# Nanobody mutations against a Pseudonocardiaceae flavoprotein

The target was a flavoprotein from Pseudonocardiaceae.

Target sequence: MSVVYLVVSAAPPALQVGTLIDSLRDNGWSVCLAATPTAASWLDLDELSRQTGHPVRHDLRSVEWPHADVIVAAPATFNTINKWAAGISDSFALGILNESIGLKVRTIACPYVKATLAAHPAFDRSLGALAGWGVEVLPNECVRAGWTPVLDTLAR

Starting nanobody (VHH), numbered sequentially along the chain: QVQLQESGGGLVQAGDSLRLSCAASGRTDFIVLMGWFRQAPGKEREFVAGIFLPTGKTHYADFVKGRFTISRDNVKNTVYLQMNSLKPEDTAVYYCAASEWPYDLSFRGDVDYWGQGTQVTVSS

Co-folded model of the target and the binder:
Amino acid sequence: MSVVYLVVSAAPPALQVGTLIDSLRDNGWSVCLAATPTAASWLDLDELSRQTGHPVRHDLRSVEWPHADVIVAAPATFNTINKWAAGISDSFALGILNESIGLKVRTIACPYVKATLAAHPAFDRSLGALAGWGVEVLPNECVRAGWTPVLDTLAR
Amino acid sequence: QVQLQESGGGLVQAGDSLRLSCAASGRTDFIVLMGWFRQAPGKEREFVAGIFLPTGKTHYADFVKGRFTISRDNVKNTVYLQMNSLKPEDTAVYYCAASEWPYDLSFRGDVDYWGQGTQVTVSS
Repeated sequence: MSVVYLVVSAAPPALQVGTLIDSLRDNGWSVCLAATPTAASWLDLDELSRQTGHPVRHDLRSVEWPHADVIVAAPATFNTINKWAAGISDSFALGILNESIGLKVRTIACPYVKATLAAHPAFDRSLGALAGWGVEVLPNECVRAGWTPVLDTLAR
Repeated sequence: QVQLQESGGGLVQAGDSLRLSCAASGRTDFIVLMGWFRQAPGKEREFVAGIFLPTGKTHYADFVKGRFTISRDNVKNTVYLQMNSLKPEDTAVYYCAASEWPYDLSFRGDVDYWGQGTQVTVSS
């Protein structure tokens, strides 16, 4: 497996995504990064484009990427999880995530949601739906101490 | 596991300026929101200013009216409150606040970490 699509939502671990990119590249992955519109406003997109060697995508402009062998949604917010489970495709990032289900590309979700917001029943319902469609859903906030849970999952 | 240390408080005269600092230490990687609250004698603690660290977006309480400016130094994990045109009504203990959650620049009472406070006294 050689190409990973990294779909980044606006949660605090997004600010550390550069270390995940380095670890993925060190493990032989070619990384293509998509950011939700809000995450794009937090990040240095030019630097991330240089670091990955591929243009960061955050809108619908045409950019050529290689086909994905795996898709990683990390971090994934309450909004991303719920919109994805509902089939809402109102951004390029959600388009990737929604199509992953139909394409049956191996997809990993790494939720990062405040506990009081995650207590809303829509969140568990959405995670259950995604898991039922074959998405590997990691425990909420598992990346608080770093990216090891994502790297370990990919190594399986 | 985050510690907040305020400095820069003191006694000044009305019309003077002061600059407060708050340095964050410990596990600060996911602190995205920092700000200031104040508590005058006999009053409840109230929001003064907040800053979203990734973008520098700011929010101020209405009573600030452009007299105070919050700023950040992300390299030093430090935020500052520049207080100009100080009034006796600004006399309070000023507390640094931090949150790991980006949902409201005024915190809405959801502060994850508090500093110990620094006294600001403005004489008439």

Every structure and binding effect described here was predicted by computation rather than measured.

## 1. Pro102Ile

Pro102Ile, in the nanobody's CDR3 loop, ranked far lower than the starting design, which served as the template, the best design so far. The proline had rested against target Trp42, whereas the isoleucine candidate could not be placed reliably on the target. Proline both restricts the backbone and fits well against aromatic rings, and isoleucine may have been a poor substitute in either role.

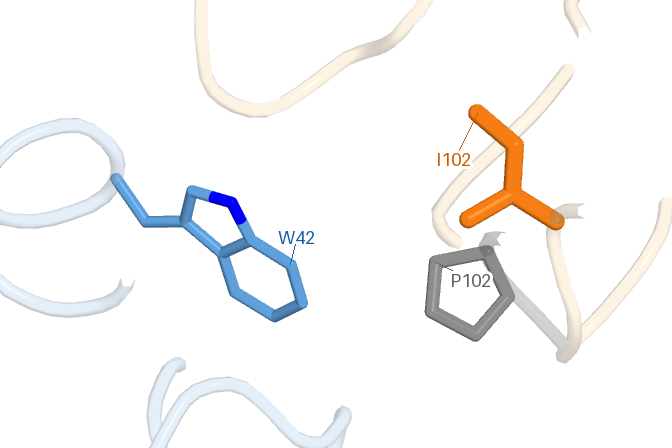
Pro102Ile beside target Trp42, with the old side chain in gray, the new one in orange and the target residue in blue. Each close-up shows one of several predicted models, with close polar atoms joined by dashes; the description keeps to bonds found in a majority of the models.

## 2. Asp110Tyr

Asp110Tyr, also in CDR3, was predicted to destabilize the complex severely. In the template, the aspartate formed a salt bridge with target Lys114. Tyrosine removed the negative charge and added a bulky ring, and either change could explain why no dependable binding geometry emerged.

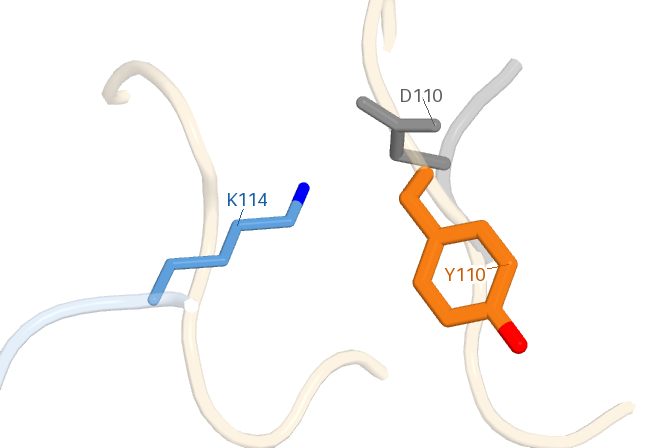
Asp110Tyr near target Lys114, with the candidate laid onto the template's pose.

## 3. Asp110Leu

With Asp110Leu, predicted affinity fell steeply from that of the template. Leucine could not preserve the salt bridge to target Lys114, and the nanobody's placement was uncertain. Since an aromatic and an aliphatic replacement fared alike, the missing charge was the likeliest common cause.

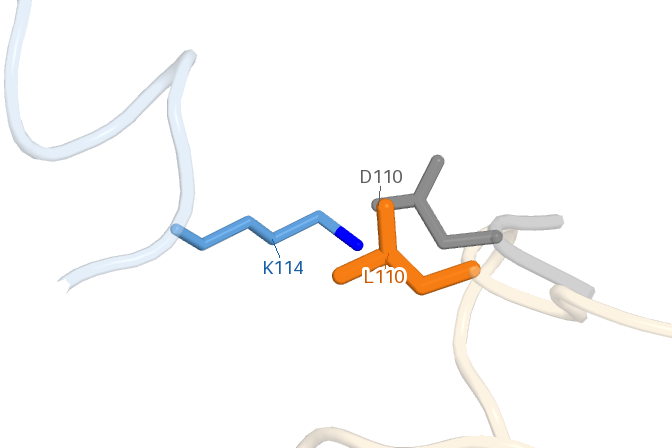
Asp110Leu shown with target Lys114.

## 4. Trp101Arg

The CDR3 mutation Trp101Arg greatly underperformed the template in silico. Tryptophan had lain against the target loop residues Tyr112, Val113, Lys114 and Glu141. Arginine could in principle pair with that glutamate, but no convincing complex resulted. A flexible, charged chain probably could not replace the broad, rigid indole ring.

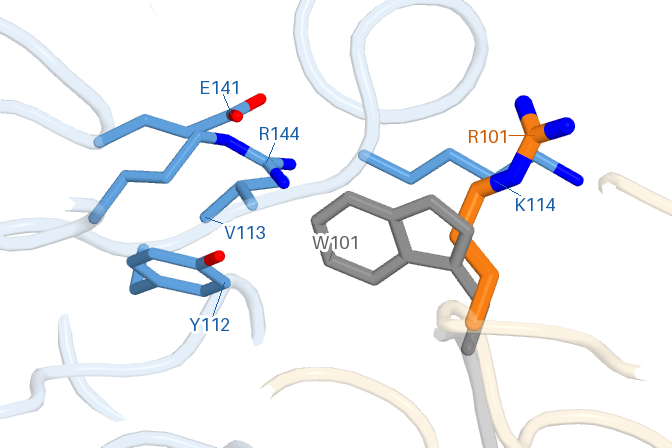
Trp101Arg laid onto the template's pose, among target Tyr112, Val113, Lys114, Glu141 and Arg144.

## 5. Asp29Gly

Asp29Gly, in CDR1, ranked about level with the template and was not carried forward. The aspartate had only grazed target Gln16, while glycine made a backbone hydrogen bond to it. The acidic side chain thus appeared dispensable, and the new bond brought no evident net benefit.

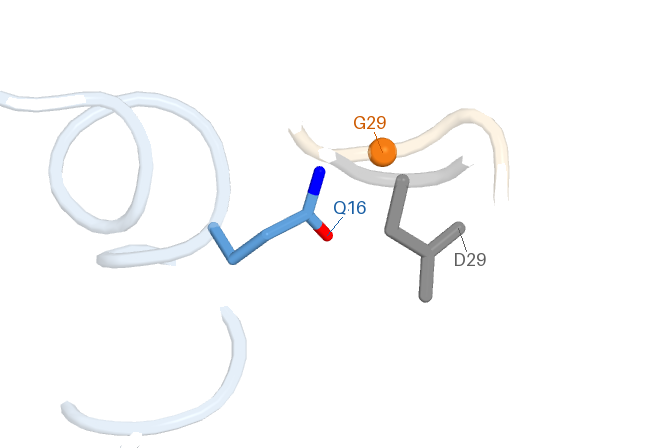
Asp29Gly next to target Gln16.

## 6. Phe30Leu

Phe30Leu, in CDR1, was predicted to stabilize the complex, and this candidate became the template. Phenylalanine had contacted target Pro12, Pro13, Tyr112 and Arg144. Leucine kept the prolines and the arginine but no longer reached the tyrosine. The contacts alone did not explain the gain, although a smaller nonpolar side chain may have let the loop settle more comfortably.

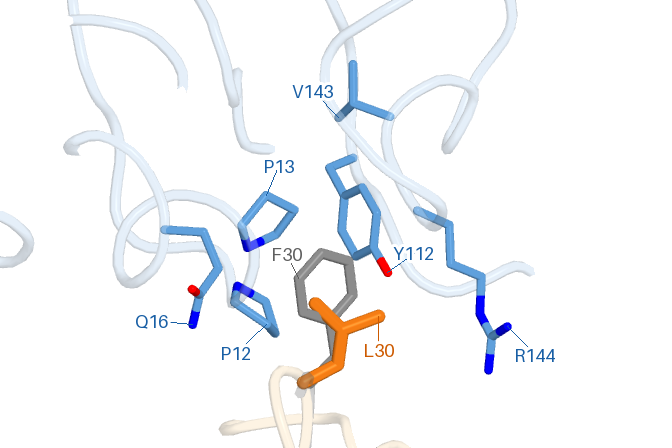
Phe30Leu among target Pro12, Pro13, Gln16, Tyr112, Val143 and Arg144.

## 7. Val32Ile

Predicted affinity rose with Val32Ile in CDR1, giving a new template that carried Phe30Leu/Val32Ile. Valine had touched only target Pro12, whereas isoleucine also reached target Leu15 and Trp42. Its extra carbon plausibly improved coverage of this hydrophobic patch, formed by helical residues. The gain came even though binder Leu30 lost its contacts with target Pro12 and Pro13, a reminder that a mutation can alter what its neighbors touch.

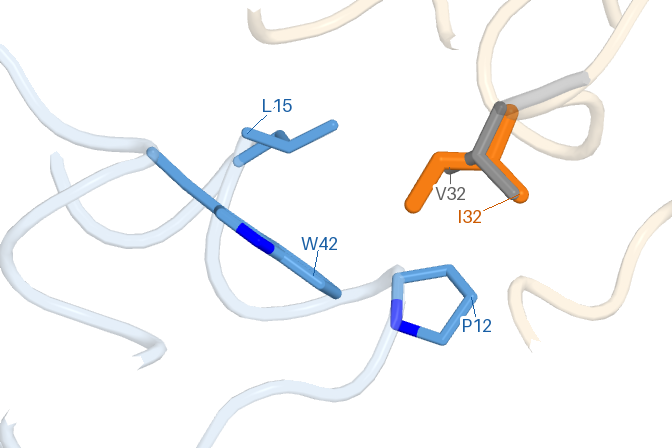
Val32Ile with target Pro12, Leu15 and Trp42.

## 8. Pro54Ile

The candidate carrying Pro54Ile, in CDR2, was expected to be a much weaker binder than the new template. Proline had nestled against target Leu15 and Trp42, and with isoleucine the model found no trustworthy arrangement. Hydrophobicity alone seemed insufficient here, perhaps because the proline ring also set the shape of the loop.

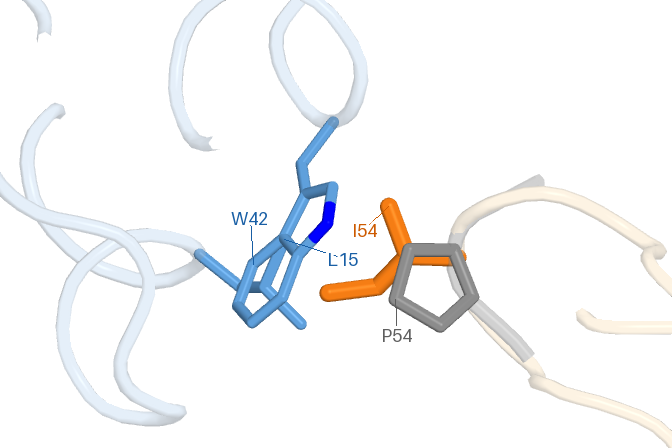
Pro54Ile superimposed on the template's pose, beside target Leu15 and Trp42.

## 9. Phe52Met

Phe52Met, also in CDR2, ranked far below the template. The phenyl ring had leaned on target Trp42, but the methionine candidate had no well-defined position on the target. Methionine is nonpolar too, so its different shape or greater flexibility may have been responsible.

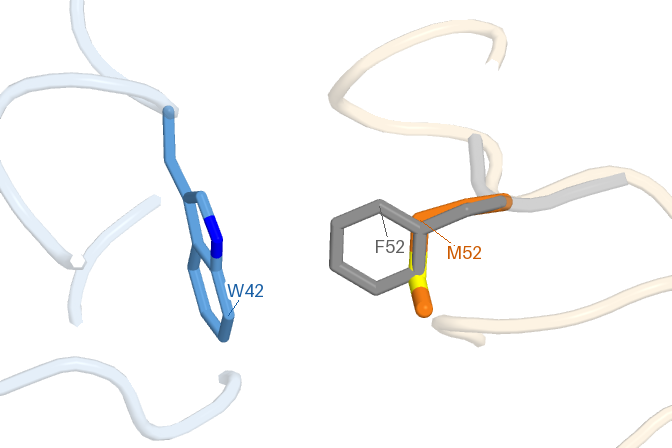
Phe52Met laid onto the template's pose, next to target Trp42.

## 10. Tyr103Thr

Tyr103Thr, in CDR3, was predicted to destabilize the complex greatly. Tyrosine had lain against target Lys114, whose long side chain offers a good surface for an aromatic ring, and the shorter threonine made no consistent contact. Binder Trp101 also lost target Glu141, and binder Pro102 lost target Trp42, suggesting that the tyrosine helped seat the surrounding loop. A new hydrogen bond from binder Gln1 to target Arg144 did not compensate.

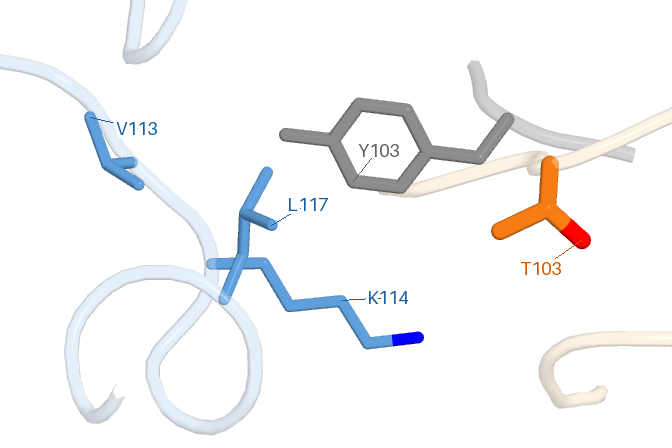
Tyr103Thr with target Val113, Lys114 and Leu117.

## 11. Leu30Tyr

Leu30Tyr underperformed the template in silico by a wide margin. In the template, this CDR1 leucine touched only target Arg144. Tyrosine added target Pro12, Pro13, Gln16 and Tyr112, plus a hydrogen bond to the backbone of target Val143, while binder Asp29 settled against target Gln16. These richer contacts did not account for the result. Together with the earlier preference for leucine over phenylalanine, the outcome suggested that aromatic bulk carried a cost here.

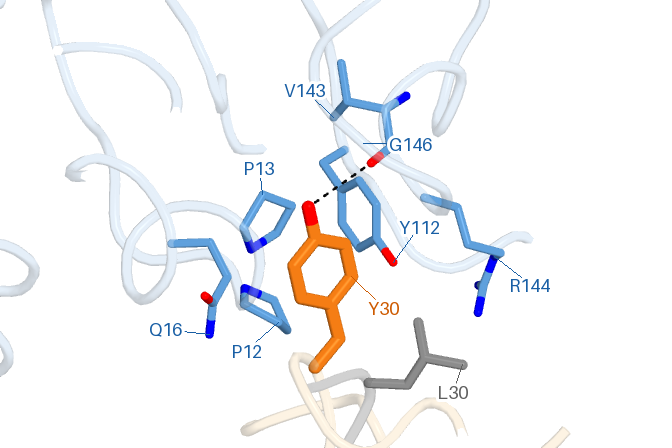
Leu30Tyr among target Pro12, Pro13, Gln16, Tyr112, Val143, Arg144 and Gly146.

## 12. Lys57Ser

Lys57Ser, in CDR2, left predicted affinity essentially unchanged, and the template kept its lysine. Neither side chain made a lasting contact with the target, which probably explained why losing both length and a positive charge mattered so little.

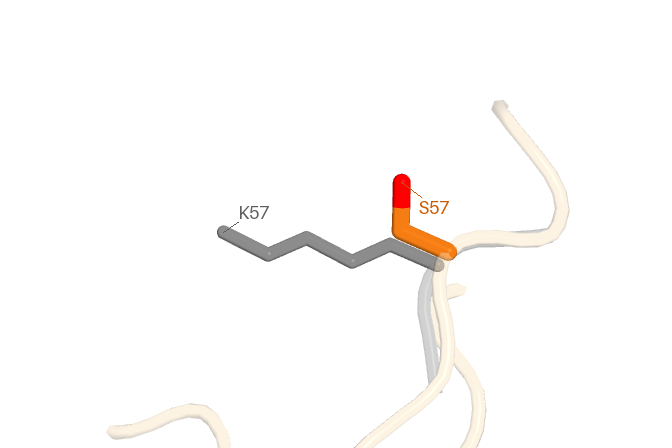
Lys57Ser, with no target residue near enough to be drawn.

## 13. Trp101Asp

Trp101Asp was expected to give a far weaker binder. The CDR3 tryptophan had spanned target Tyr112, Val113, Lys114 and Glu141, and with aspartate the complex could not be modelled with confidence. Replacements of both charges had now fared poorly, which pointed to the loss of the large aromatic surface as the shared problem.

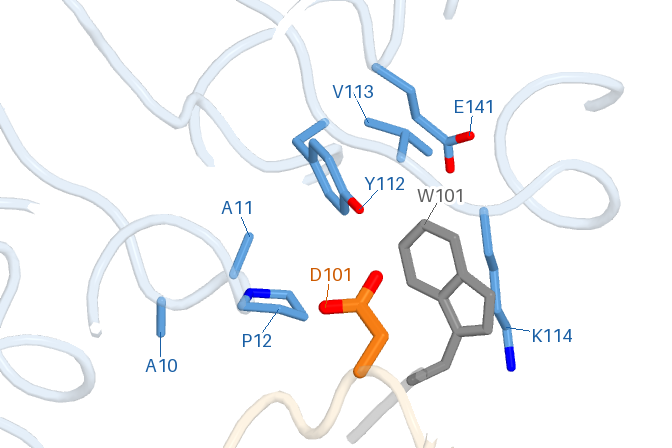
Trp101Asp among target Ala10, Ala11, Pro12, Tyr112, Val113, Lys114 and Glu141.

## 14. Glu100Asp

With Glu100Asp, in CDR3, predicted affinity fell sharply. Glutamate had formed a salt bridge with target Arg144, whereas the aspartate candidate lacked a reliable bound structure. Aspartate has the same charge but is one methylene shorter, so the interaction probably depended on reach as well as charge.

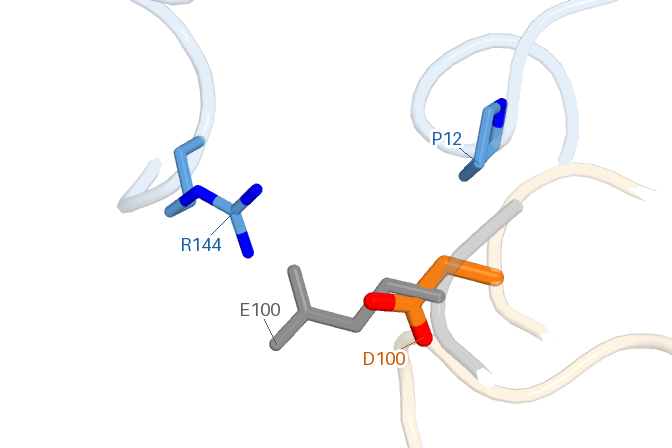
Glu100Asp beside target Pro12 and Arg144.

## 15. Phe52Leu

Phe52Leu ranked much lower than the template. It removed the CDR2 ring that had met target Trp42, and left the binding orientation unresolved. As with methionine, an aliphatic side chain apparently could not stand in for phenylalanine merely by being hydrophobic.

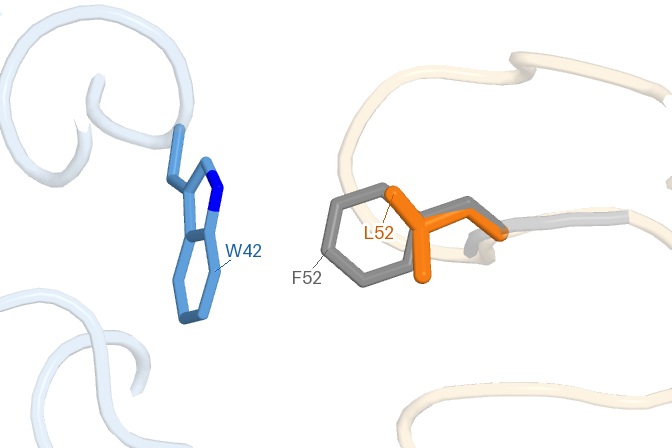
Phe52Leu overlaid on the template's pose, with target Trp42.

## 16. Thr55Ile

Thr55Ile, in CDR2, was predicted to destabilize the complex strongly. Both threonine and isoleucine only brushed target Ser41 and Trp42, so the local contacts offered no explanation. Farther away, binder Trp101 gained target Ala11 and Pro12 but lost Glu141, and binder Pro102 parted from target Trp42. Those same losses had accompanied Tyr103Thr, hinting that the penalty arose from a shift in how CDR3 sat.

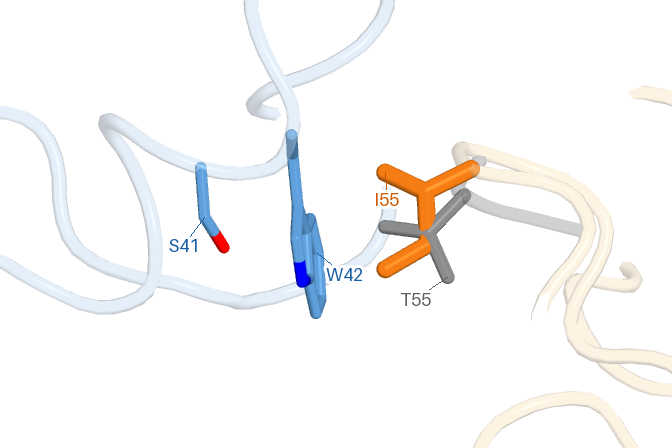
Thr55Ile next to target Ser41 and Trp42.

## 17. Pro102Tyr

Pro102Tyr underperformed the template in silico. The CDR3 proline had sat against target Trp42, while tyrosine, despite its size, found no stable partner on the target. Taken with the isoleucine result, this suggested that the position favored proline's compact ring or its backbone geometry.

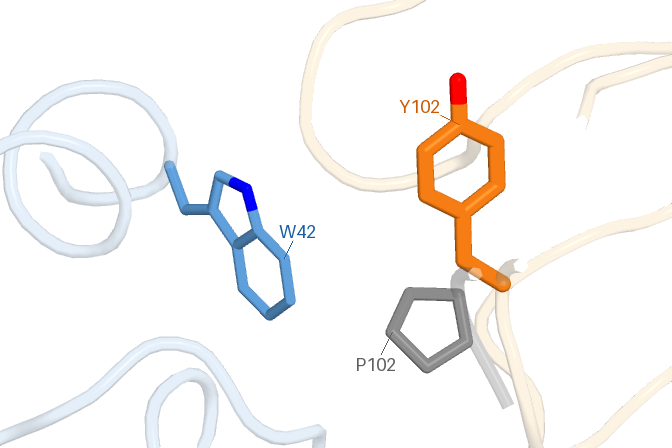
Pro102Tyr shown with target Trp42.

## 18. Phe52Asn

Phe52Asn outperformed the template in silico and was carried forward. Phenylalanine had pressed against target Trp42, but asparagine only skimmed it, and binder Ile32 lost its contact with target Leu15. The contacts therefore left the improvement unexplained. Smaller size alone was an unlikely reason, given the results with leucine and methionine. A short polar amide may have suited the CDR2 conformation or its exposure to water better than any of the nonpolar side chains.

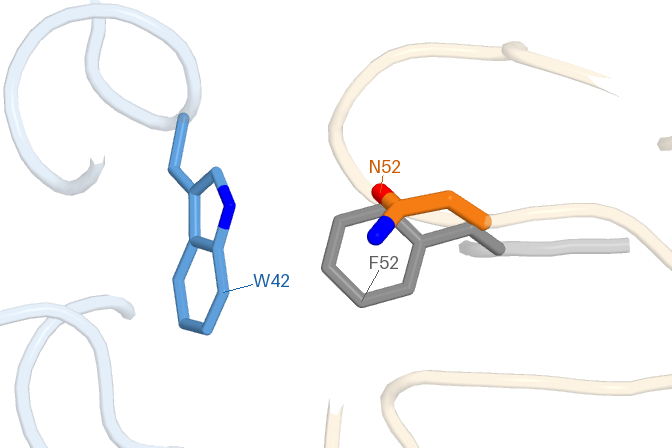
Phe52Asn shown with target Trp42.

## The resulting design and what the predictions favored

The best design overall carried Phe30Leu/Val32Ile/Phe52Asn. It ranked far higher than the starting nanobody, and its interface was predicted with confidence.

Final sequence: QVQLQESGGGLVQAGDSLRLSCAASGRTDLIILMGWFRQAPGKEREFVAGINLPTGKTHYADFVKGRFTISRDNVKNTVYLQMNSLKPEDTAVYYCAASEWPYDLSFRGDVDYWGQGTQVTVSS

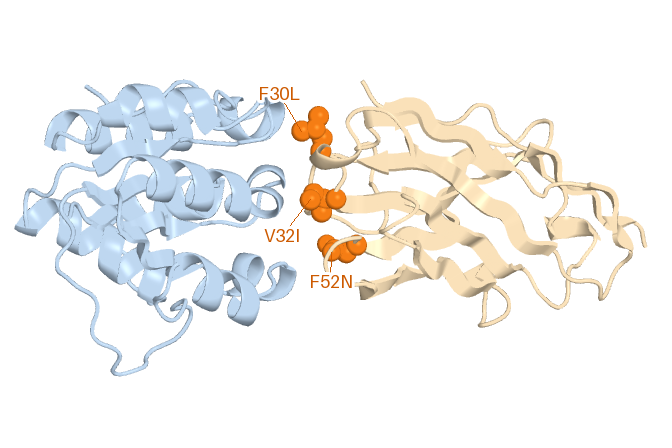
The whole final complex, with the target in pale blue, the nanobody in pale orange and the Phe30Leu/Val32Ile/Phe52Asn side chains as orange spheres.

Against the target's loops, the predictions favored a CDR3 that combined acidic and aromatic side chains. Binder Glu100 paired with target Arg144 and apparently needed glutamate's full length, while binder Asp110 paired with target Lys114. Binder Trp101 supplied a broad ring against target Tyr112, Val113, Lys114 and Glu141, and binder Tyr103 covered target Lys114 and Leu117. From CDR1, Arg27 hydrogen-bonded to the backbone of target Arg144, although no mutation tested its importance.

Around the hydrophobic patch of target Pro12, Leu15 and Trp42, the predictions favored particular nonpolar shapes: isoleucine over valine at binder position 32, and proline at positions 54 and 102. Nearby they preferred small polar side chains, with asparagine at binder position 52 and threonine at 55, the latter resting on target Ser41 in the final complex. At binder position 30, leucine against target Arg144 ranked above both aromatic residues examined.

The changes to avoid, by these predictions, were shortening binder Glu100, neutralizing Asp110, removing the rings of Trp101 or Tyr103, replacing either interface proline, and placing an aromatic residue at position 30 or an aliphatic one at 52 or 55. Binder positions 29 and 57 each tolerated the one mutation tried. Overall, the predictions appeared to favor a side chain's fit to its position over added contact or hydrophobicity as such.